Client: The target is a DUF6593 domain-containing protein from Rhizoctonia solani: MSMGPSFLTVHERSNGDIGLVLPNQTTDMYVLRASAKPGPKGSRSTQDIVRCKDDTVLASIAWIDPKKDMIKIEKAAYMSEGECCGSWIRLVDAWKSASPTKGNCTEQFTGSDRRSYEWKLELRNLRKLYAPDRAEHIAVETQFTPKGHVLEMNPVDCVGVGEMLYVTLLVGLARRRHKRRHGLPGAVSRVVENVLFM

The starting binder is a nanobody: QVQLQESGGGLEQPGGSLRLSCATSGVLSDLQMIGWYRQAPGKQRELVATFLEFIGTLYADFVEGRFTISRDNAKNTVYLQMNGLRPEDTAVYYCHAMKVNYKKSEIVKYWGQGTQVTVSS

Here is the predicted structure of the unmutated complex.
Amino acid sequence: MSMGPSFLTVHERSNGDIGLVLPNQTTDMYVLRASAKPGPKGSRSTQDIVRCKDDTVLASIAWIDPKKDMIKIEKAAYMSEGECCGSWIRLVDAWKSASPTKGNCTEQFTGSDRRSYEWKLELRNLRKLYAPDRAEHIAVETQFTPKGHVLEMNPVDCVGVGEMLYVTLLVGLARRRHKRRHGLPGAVSRVVENVLFM
Amino acid sequence: QVQLQESGGGLEQPGGSLRLSCATSGVLSDLQMIGWYRQAPGKQRELVATFLEFIGTLYADFVEGRFTISRDNAKNTVYLQMNGLRPEDTAVYYCHAMKVNYKKSEIVKYWGQGTQVTVSS
Repeated sequence: MSMGPSFLTVHERSNGDIGLVLPNQTTDMYVLRASAKPGPKGSRSTQDIVRCKDDTVLASIAWIDPKKDMIKIEKAAYMSEGECCGSWIRLVDAWKSASPTKGNCTEQFTGSDRRSYEWKLELRNLRKLYAPDRAEHIAVETQFTPKGHVLEMNPVDCVGVGEMLYVTLLVGLARRRHKRRHGLPGAVSRVVENVLFM
Repeated sequence: QVQLQESGGGLEQPGGSLRLSCATSGVLSDLQMIGWYRQAPGKQRELVATFLEFIGTLYADFVEGRFTISRDNAKNTVYLQMNGLRPEDTAVYYCHAMKVNYKKSEIVKYWGQGTQVTVSS
């Protein structure tokens, strides 16, 4: 097998779940799904990001309204004993958007190694992940390839970001889907999601 | 803080087999990456096979199904079973690990001393 970049396929299921699937496998490695647990007061809905191999919740999103949406990132997502326990914090505080009115939006977050990482939106439905102090991207999400919607990565380069790679990918997808459904006219929002992703 | 000790290298004939071992001083499940690199004379060190906590097992293309990485968490040991050996597999094989140090926001890399594998031509 090639040592080149590994990839996962991204699948939006009919029930609203978003799954990440390894090549040559049929089951989700990670999934965003509806939570069985209630969120904080005021939540309209809550979703979990789950490591499917052991059914561990890595993060939860509580949808309230754009200013009050909350996220809880669990200790398990940080790959270290002694990480602070997950607390509900505002989504905008954990997941910063820079220059949302520009053509190239960025999303900054703290990786499993506690360093600052950044997703940058580029043209043609590409989002590239950057580590601090590196010019080269370490992962790319692409919606419309011959293999479909994929995440490609340089796995050794992603050791520091760890599972926060998948958490932030899924949070970003959920956030953009939520924004489209509440920020654009109905049928047009689904077309925009499939063709142009912001 | 993590020490890696390789063993199992040696001389083999083409088509032969060897099993490399890497004993770790730490708990395997605490490592974000643990696996094997090799370096042939005059060449750069290259990845052979590795476990990565967040994605699973990776193999280099040149392995072509001949090598299998495995681990024993109880013994904190990682193995490389090498079958169908070829002269081009001749190299020093290194155990390599990465551990995230969350207190200092850094990745700590560990290397073993290496074990020589020689496949006669």

Where do they meet?

Consultant: Every structure and effect described here comes from computational prediction, not measurement. Numbering runs sequentially along each chain, not by an antibody scheme.

The site centres on a largely hydrophobic, helical stretch of the target, from P155 to Y166. Binder M33 in CDR1, L52, F54 and L58 in CDR2, and M98 and I107 in CDR3 rest against it. Around it lie target M3, M79 and M153, and the charged run D113, R114 and R115. Each mutant is compared with the parent sequence, meaning the best design so far.

Client: Does the Y59M, E106Y mutant gain or lose affinity?

Consultant: It loses a great deal of predicted affinity. In the parent sequence, binder Y59 only grazes target M3, and E106 has no steady partner. The mutant cannot be placed reliably, and those sparse contacts do not explain why.

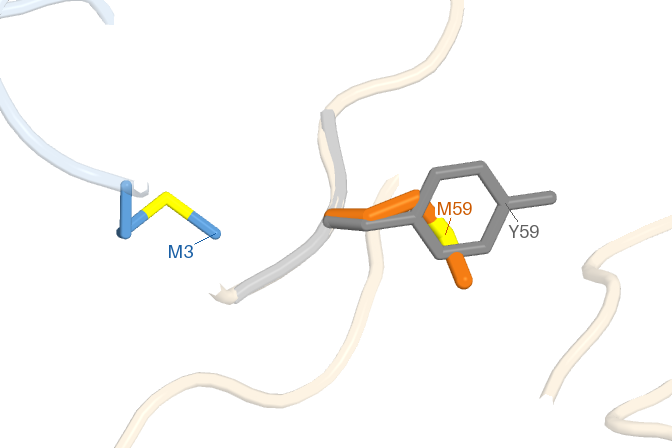
Y59M is overlaid on the parent's pose near target M3, with the old side chain gray, the new one orange and the target blue. In every panel, a dashed line is a polar contact in that particular model; the text follows the consensus of the predictions, so the two can differ.

Client: Do I55L and V100A improve the fit at the interface?

Consultant: No, predicted binding worsens sharply. Binder I55 normally rests on target M153, and V100 on target D113, but the mutant has no dependable pose. Reshaping one side chain or shortening the other could be responsible.

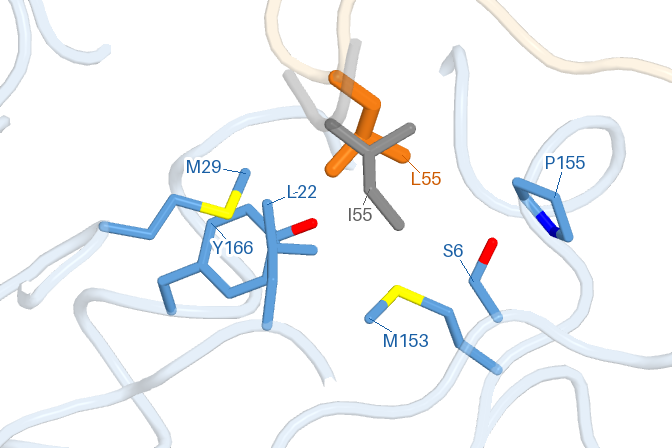
I55L is shown among target M153, P155 and Y166.

Client: Is L58Y predicted to strengthen or weaken binding?

Consultant: To weaken it greatly. Binder L58 sits against target M3 and P155, and with tyrosine no convincing complex emerges. The larger ring or its polar hydroxyl may be hard to accommodate against these nonpolar side chains.

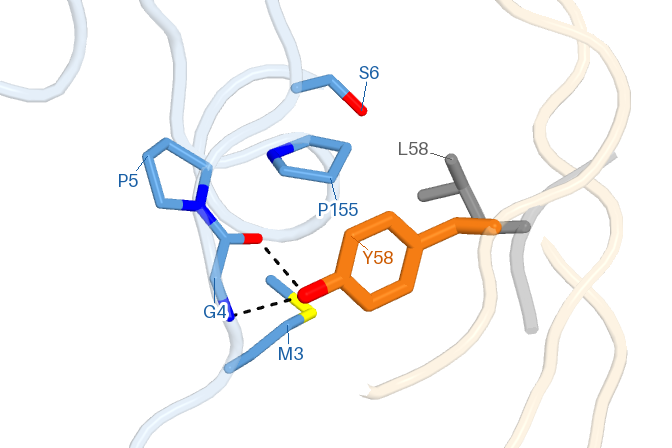
L58Y is shown beside target M3, P5 and P155.

Client: What is the effect of F54P with I55L?

Consultant: Negative, by prediction. Binder F54 touches target P155, C158, V159, G162, E163 and Y166, and its backbone hydrogen-bonds to Y166, while binder I55 meets target M153. The mutant's placement is uncertain. Proline lacks both the aromatic ring and a backbone NH, a plausible cost, though I55L may contribute.

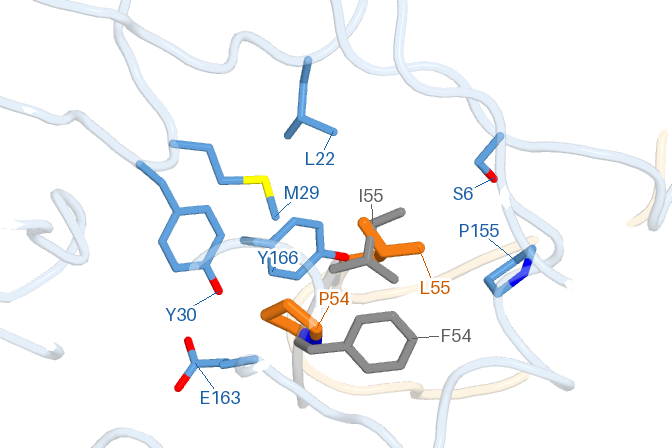
F54P and I55L are shown near target P155, E163 and Y166.

Client: Is the L52I, Y102A mutant worse at binding than the parent sequence?

Consultant: No, it is predicted to be better, and it becomes the parent sequence. Binder L52 touches only target P155, whereas I52 also reaches V156 and V159. Binder Y102 gives up its packing and a hydrogen bond to the target M79 backbone, leaving A102 to brush target S80, D113 and R114. Target P155 also trades binder F54 for I55. Isoleucine's branching may suit the hydrophobic helix, but neither mutation is tested alone.

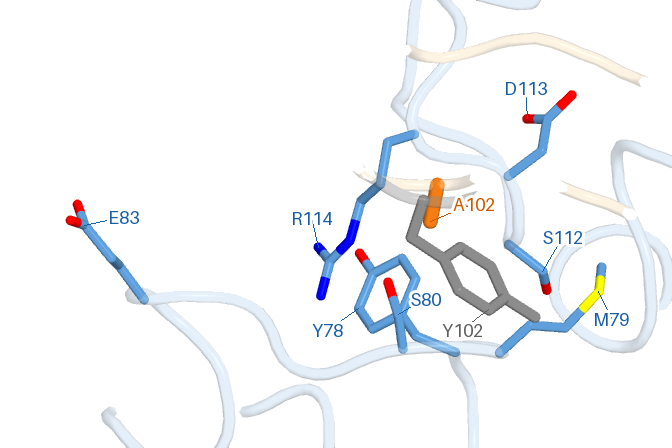
Y102A is shown with target M79, S80, D113 and R114.

Client: Does I55L with G56S gain or lose affinity?

Consultant: Neither, in the prediction, so the parent sequence stays. Binder L55 keeps target M153 and P155 and adds M29. S56 grazes target P5 and L22, where glycine has no steady contact. Binder M98 gains target V156 while I52 loses target V159, so the changes may cancel.

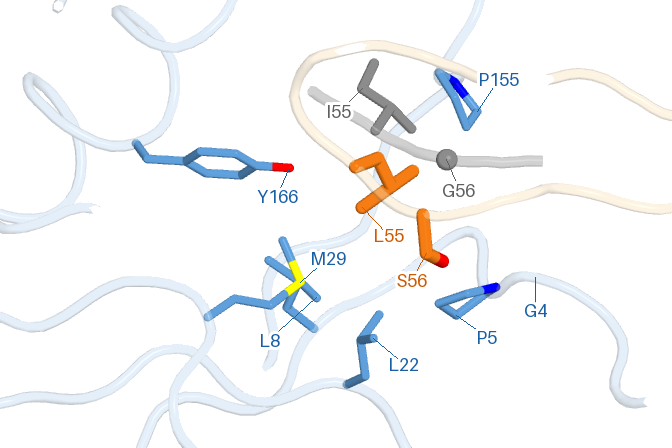
I55L and G56S are shown with target P5, L22, M29 and P155.

Client: Does S105P improve complementarity?

Consultant: Yes, modelled binding improves, and the mutation is kept. Binder S105 touches target R114 and hydrogen-bonds to its backbone. Proline loses that bond but lies against both R114 and R115, and the backbones of binder N101, A102 and K104 gain hydrogen bonds to R114. Proline restricts backbone rotation, so it probably holds CDR3 in a shape that suits this arginine.

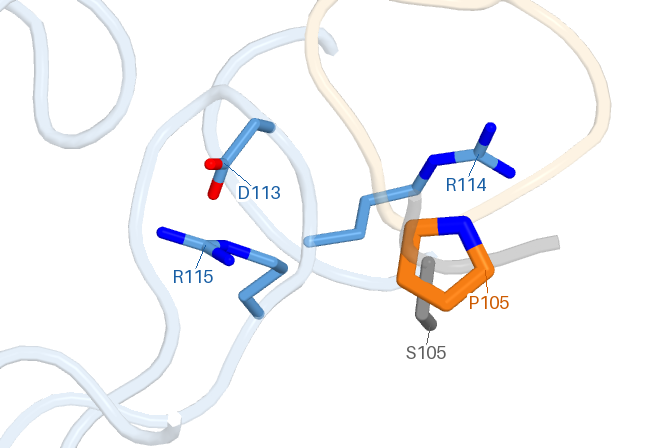
S105P is shown beside target D113, R114 and R115.

Client: Should I52F, E53L and K104R together strengthen or weaken binding?

Consultant: They are predicted to weaken it severely. In the parent sequence, I52 meets target P155 and V159, E53 has no steady contact, and the K104 backbone bonds to target R114. The mutant finds no reliable pose. Phenylalanine may crowd the helix, but the three effects cannot be separated.

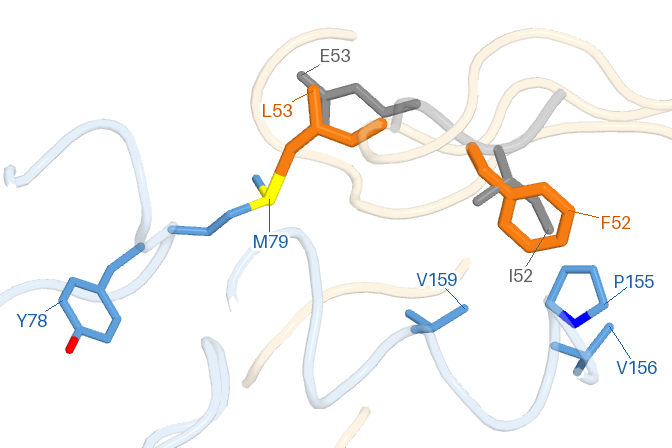
I52F and E53L are shown near target M79, P155 and V159.

Client: What is the effect of M98L?

Consultant: Negative, as modelled. Both side chains touch target V159, but the binder loses backbone hydrogen bonds from N101 to target R114 and from E106 to target D113. Binder I107 also slips from target V159 to G160. Flexible, unbranched methionine may let CDR3 settle in a way that leucine does not.

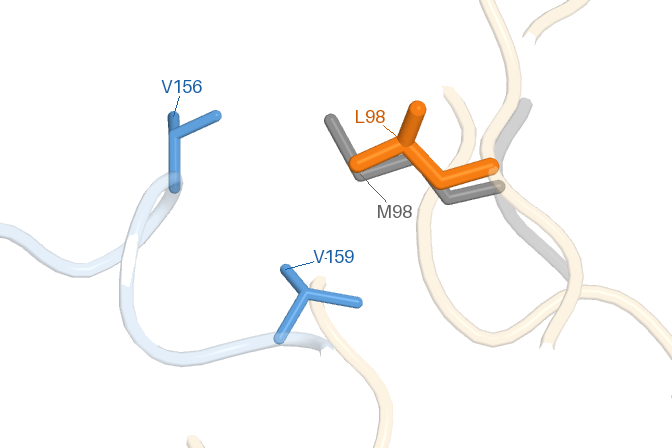
M98L is shown against target V156 and V159.

Client: Is the Q32G, E106G, V108L mutant a worse binder?

Consultant: No, it is predicted to be about equivalent, and it is not kept. Binder position 32 still touches the target only lightly, and 108 has no steady contact either way. G106 preserves the backbone hydrogen bond with target D113, which needs no side chain. Binder V100 gains target M79 and S80 without evident benefit.

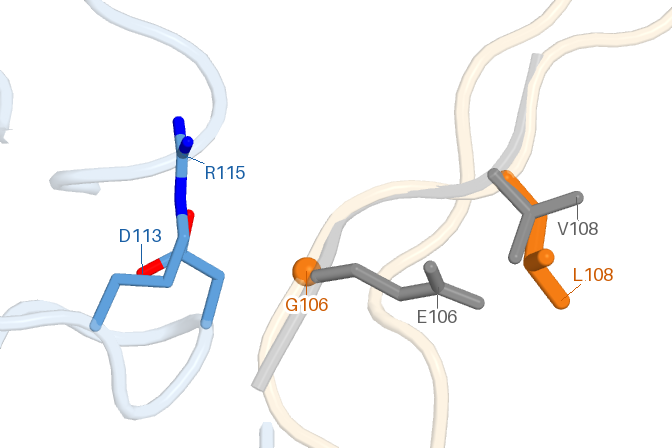
E106G and V108L are shown with target D113 and R115.

Client: Does affinity rise or fall with I52L, I55L and I107D?

Consultant: Predicted affinity falls steeply, and the pose shifts. Binder position 52 loses target V159, 55 loses target P23, and 107 goes from resting on V159 to having no steady partner. Binder F54 also leaves target C158, V159 and G162. A charged aspartate probably suits this hydrophobic patch poorly, although it is not the only suspect.

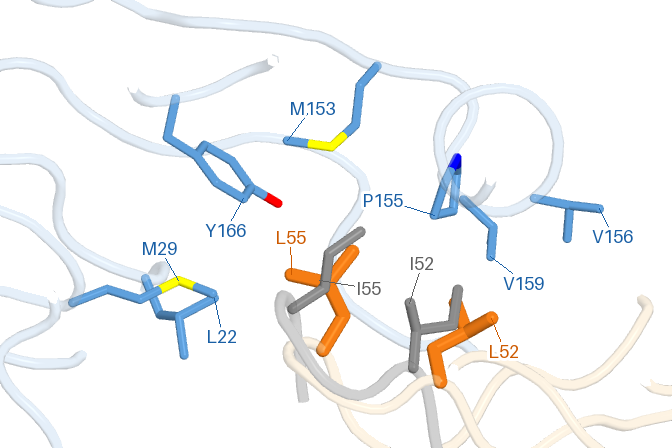
I52L and I55L are shown with target M153, P155 and V159.

Client: Do Q32A and L58F make the surfaces fit better?

Consultant: No, computed binding is far worse. Binder A32, like glutamine, barely reaches the target, and F58 keeps target P155 while adding S6. However, the pose moves: binder L47 loses target M3, and N101 and A102 lose their bonds to target R114, with A102 bonding to target E81 instead. Those losses may outweigh the new contacts.

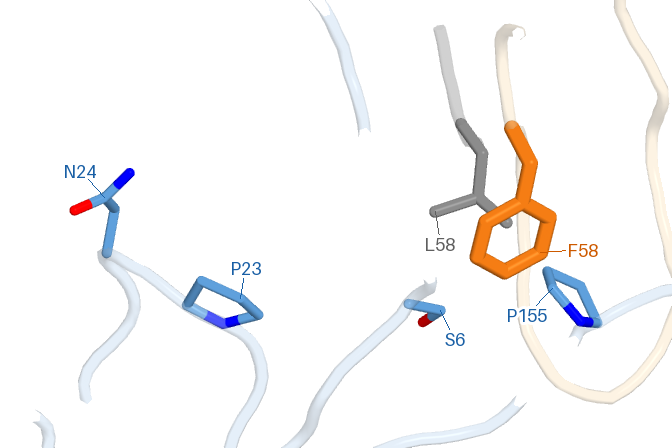
L58F is shown near target S6, P23, N24 and P155.

Client: Is L58F with E106G expected to strengthen or weaken binding?

Consultant: Neither; predicted binding stays about the same, and the parent sequence stands. Binder F58 retains target P155, and G106 retains the backbone bond with target D113, while other contacts come and go. Phenylalanine is therefore tolerable here, suggesting that the previous loss involves Q32A or that particular pairing.

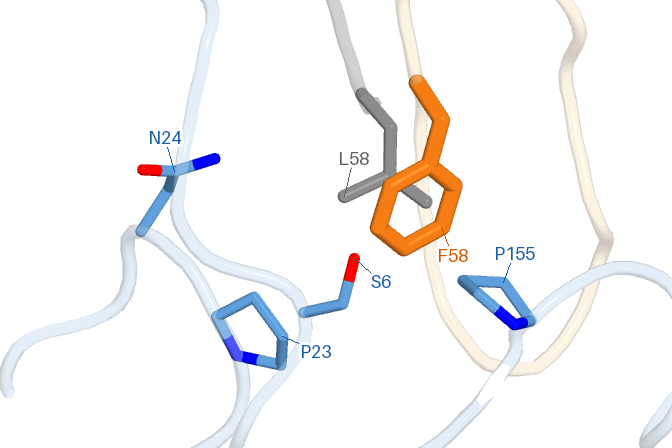
L58F is shown with target P155 and nearby S6, P23 and N24.

Client: What do V100I, K104R and I107L do to binding?

Consultant: Neutral is the prediction, so this mutant is not carried forward. Binder I100 adds target S112 to its D113 contact, while L107 only skims target D113, V159 and G160, where isoleucine rests on V159. Binder positions 101, 102 and 104 lose their backbone bonds to target R114. The contacts do not explain why that costs so little.

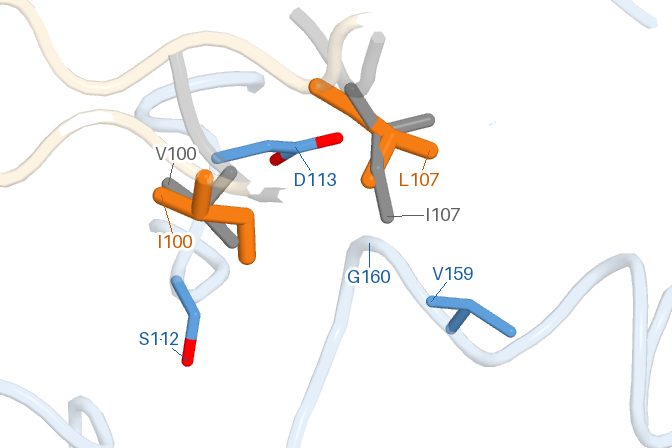
V100I and I107L are shown with target S112, D113, V159 and G160.

Client: Does the N101K, E106G, I107L mutant bind worse than the parent sequence?

Consultant: No, it is predicted to bind better, and it becomes the parent sequence. Binder K101 and G106 keep the backbone bonds to target R114 and D113, respectively. L107 covers target G160 as well as V159, and binder V100 gains target M79. Broader packing with those bonds intact may explain the gain. E106G and I107L also appear in neutral mutants, but none isolates N101K.

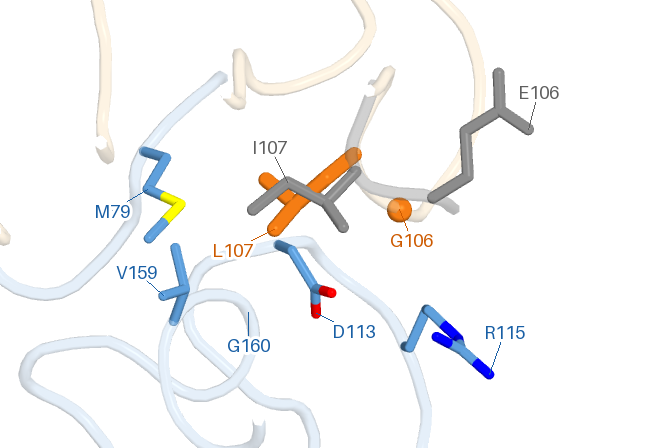
I107L and E106G are shown with target D113, R115, V159 and G160.

Client: Does the L58D, P105E mutant gain or lose affinity?

Consultant: It loses predicted affinity. Binder D58 keeps target M3 but loses P155, and binder M33 loses target V156. E105 still lies against target R114 and R115, yet any charge attraction fails to deliver a net gain. Placing a charge on a nonpolar patch, giving up proline's rigidity, or both could be the cause.

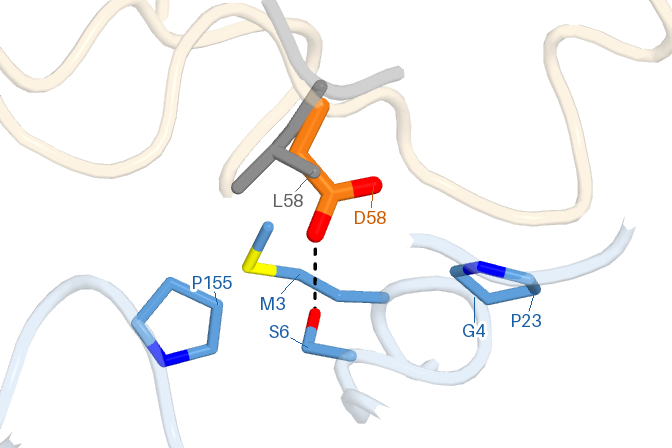
L58D is shown near target M3, S6 and P155.

Client: Do T57K, K101R and G106Y improve complementarity?

Consultant: No, predicted binding worsens greatly. Binder position 57 swaps a faint contact with target N24 for faint ones with G4 and P5. R101 loses the backbone bond to target R114 and only brushes S80. Y106 lies against target D113 and R114 without the backbone bond to D113, and binder P105 loses both target arginines. The bulky ring may displace the loop, though tyrosine at 106 is never tested alone.

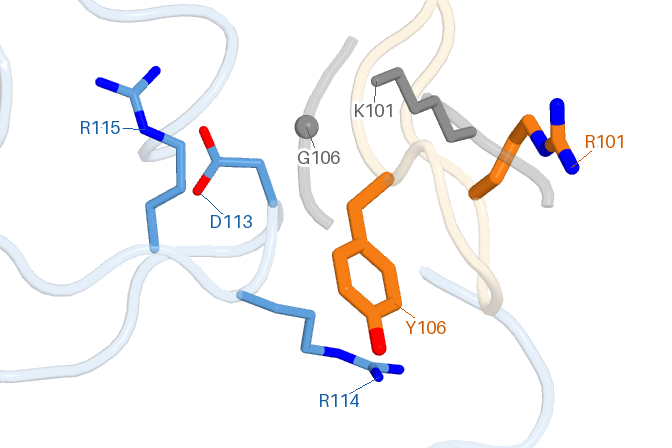
G106Y and K101R are shown beside target D113, R114 and R115.

Client: Which design is best overall?

Consultant: The one carrying L52I, N101K, Y102A, S105P, E106G and I107L. It is predicted to bind far better than the start, with a confidently modelled interface.

Its sequence is: QVQLQESGGGLEQPGGSLRLSCATSGVLSDLQMIGWYRQAPGKQRELVATFIEFIGTLYADFVEGRFTISRDNAKNTVYLQMNGLRPEDTAVYYCHAMKVKAKKPGLVKYWGQGTQVTVSS

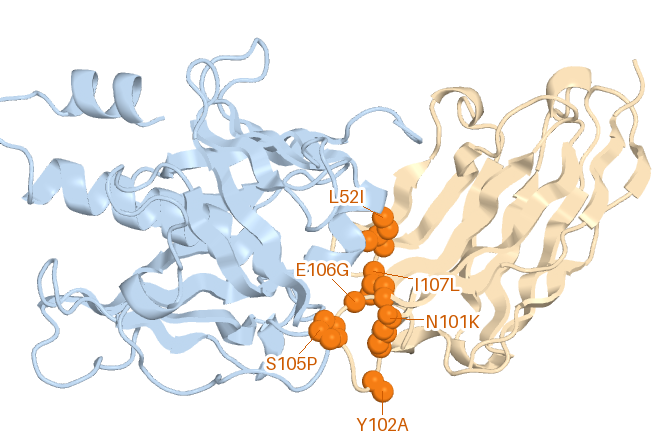
The final complex is shown with the target pale blue, the binder pale orange and the side chains that differ from the start as orange spheres.

Client: What does this target want from a binder?

Consultant: The predictions favor hydrophobic cover for the helix around target P155, V156 and V159. That means binder M33, isoleucine at 52, an aromatic F54 reaching target Y166, methionine rather than leucine at 98, and leucine or isoleucine at 107. At the edges, binder I55 covers target M153, L47 and L58 meet target M3, and V100 spans target M79 and D113.

They also favor a CDR3 that meets the target's charged loop through shape and backbone hydrogen bonds. Binder P105 rests on target R114 and R115, the backbones of binder 101 and 104 bond to R114, and that of 106, where glycine suffices, bonds to target D113.

They disfavor tyrosine at binder 58. With less certainty, because these mutations come in combinations, they also disfavor aspartate at 58 or 107, aromatic rings at 52 or 106, alanine at 100, and replacing F54 or P105.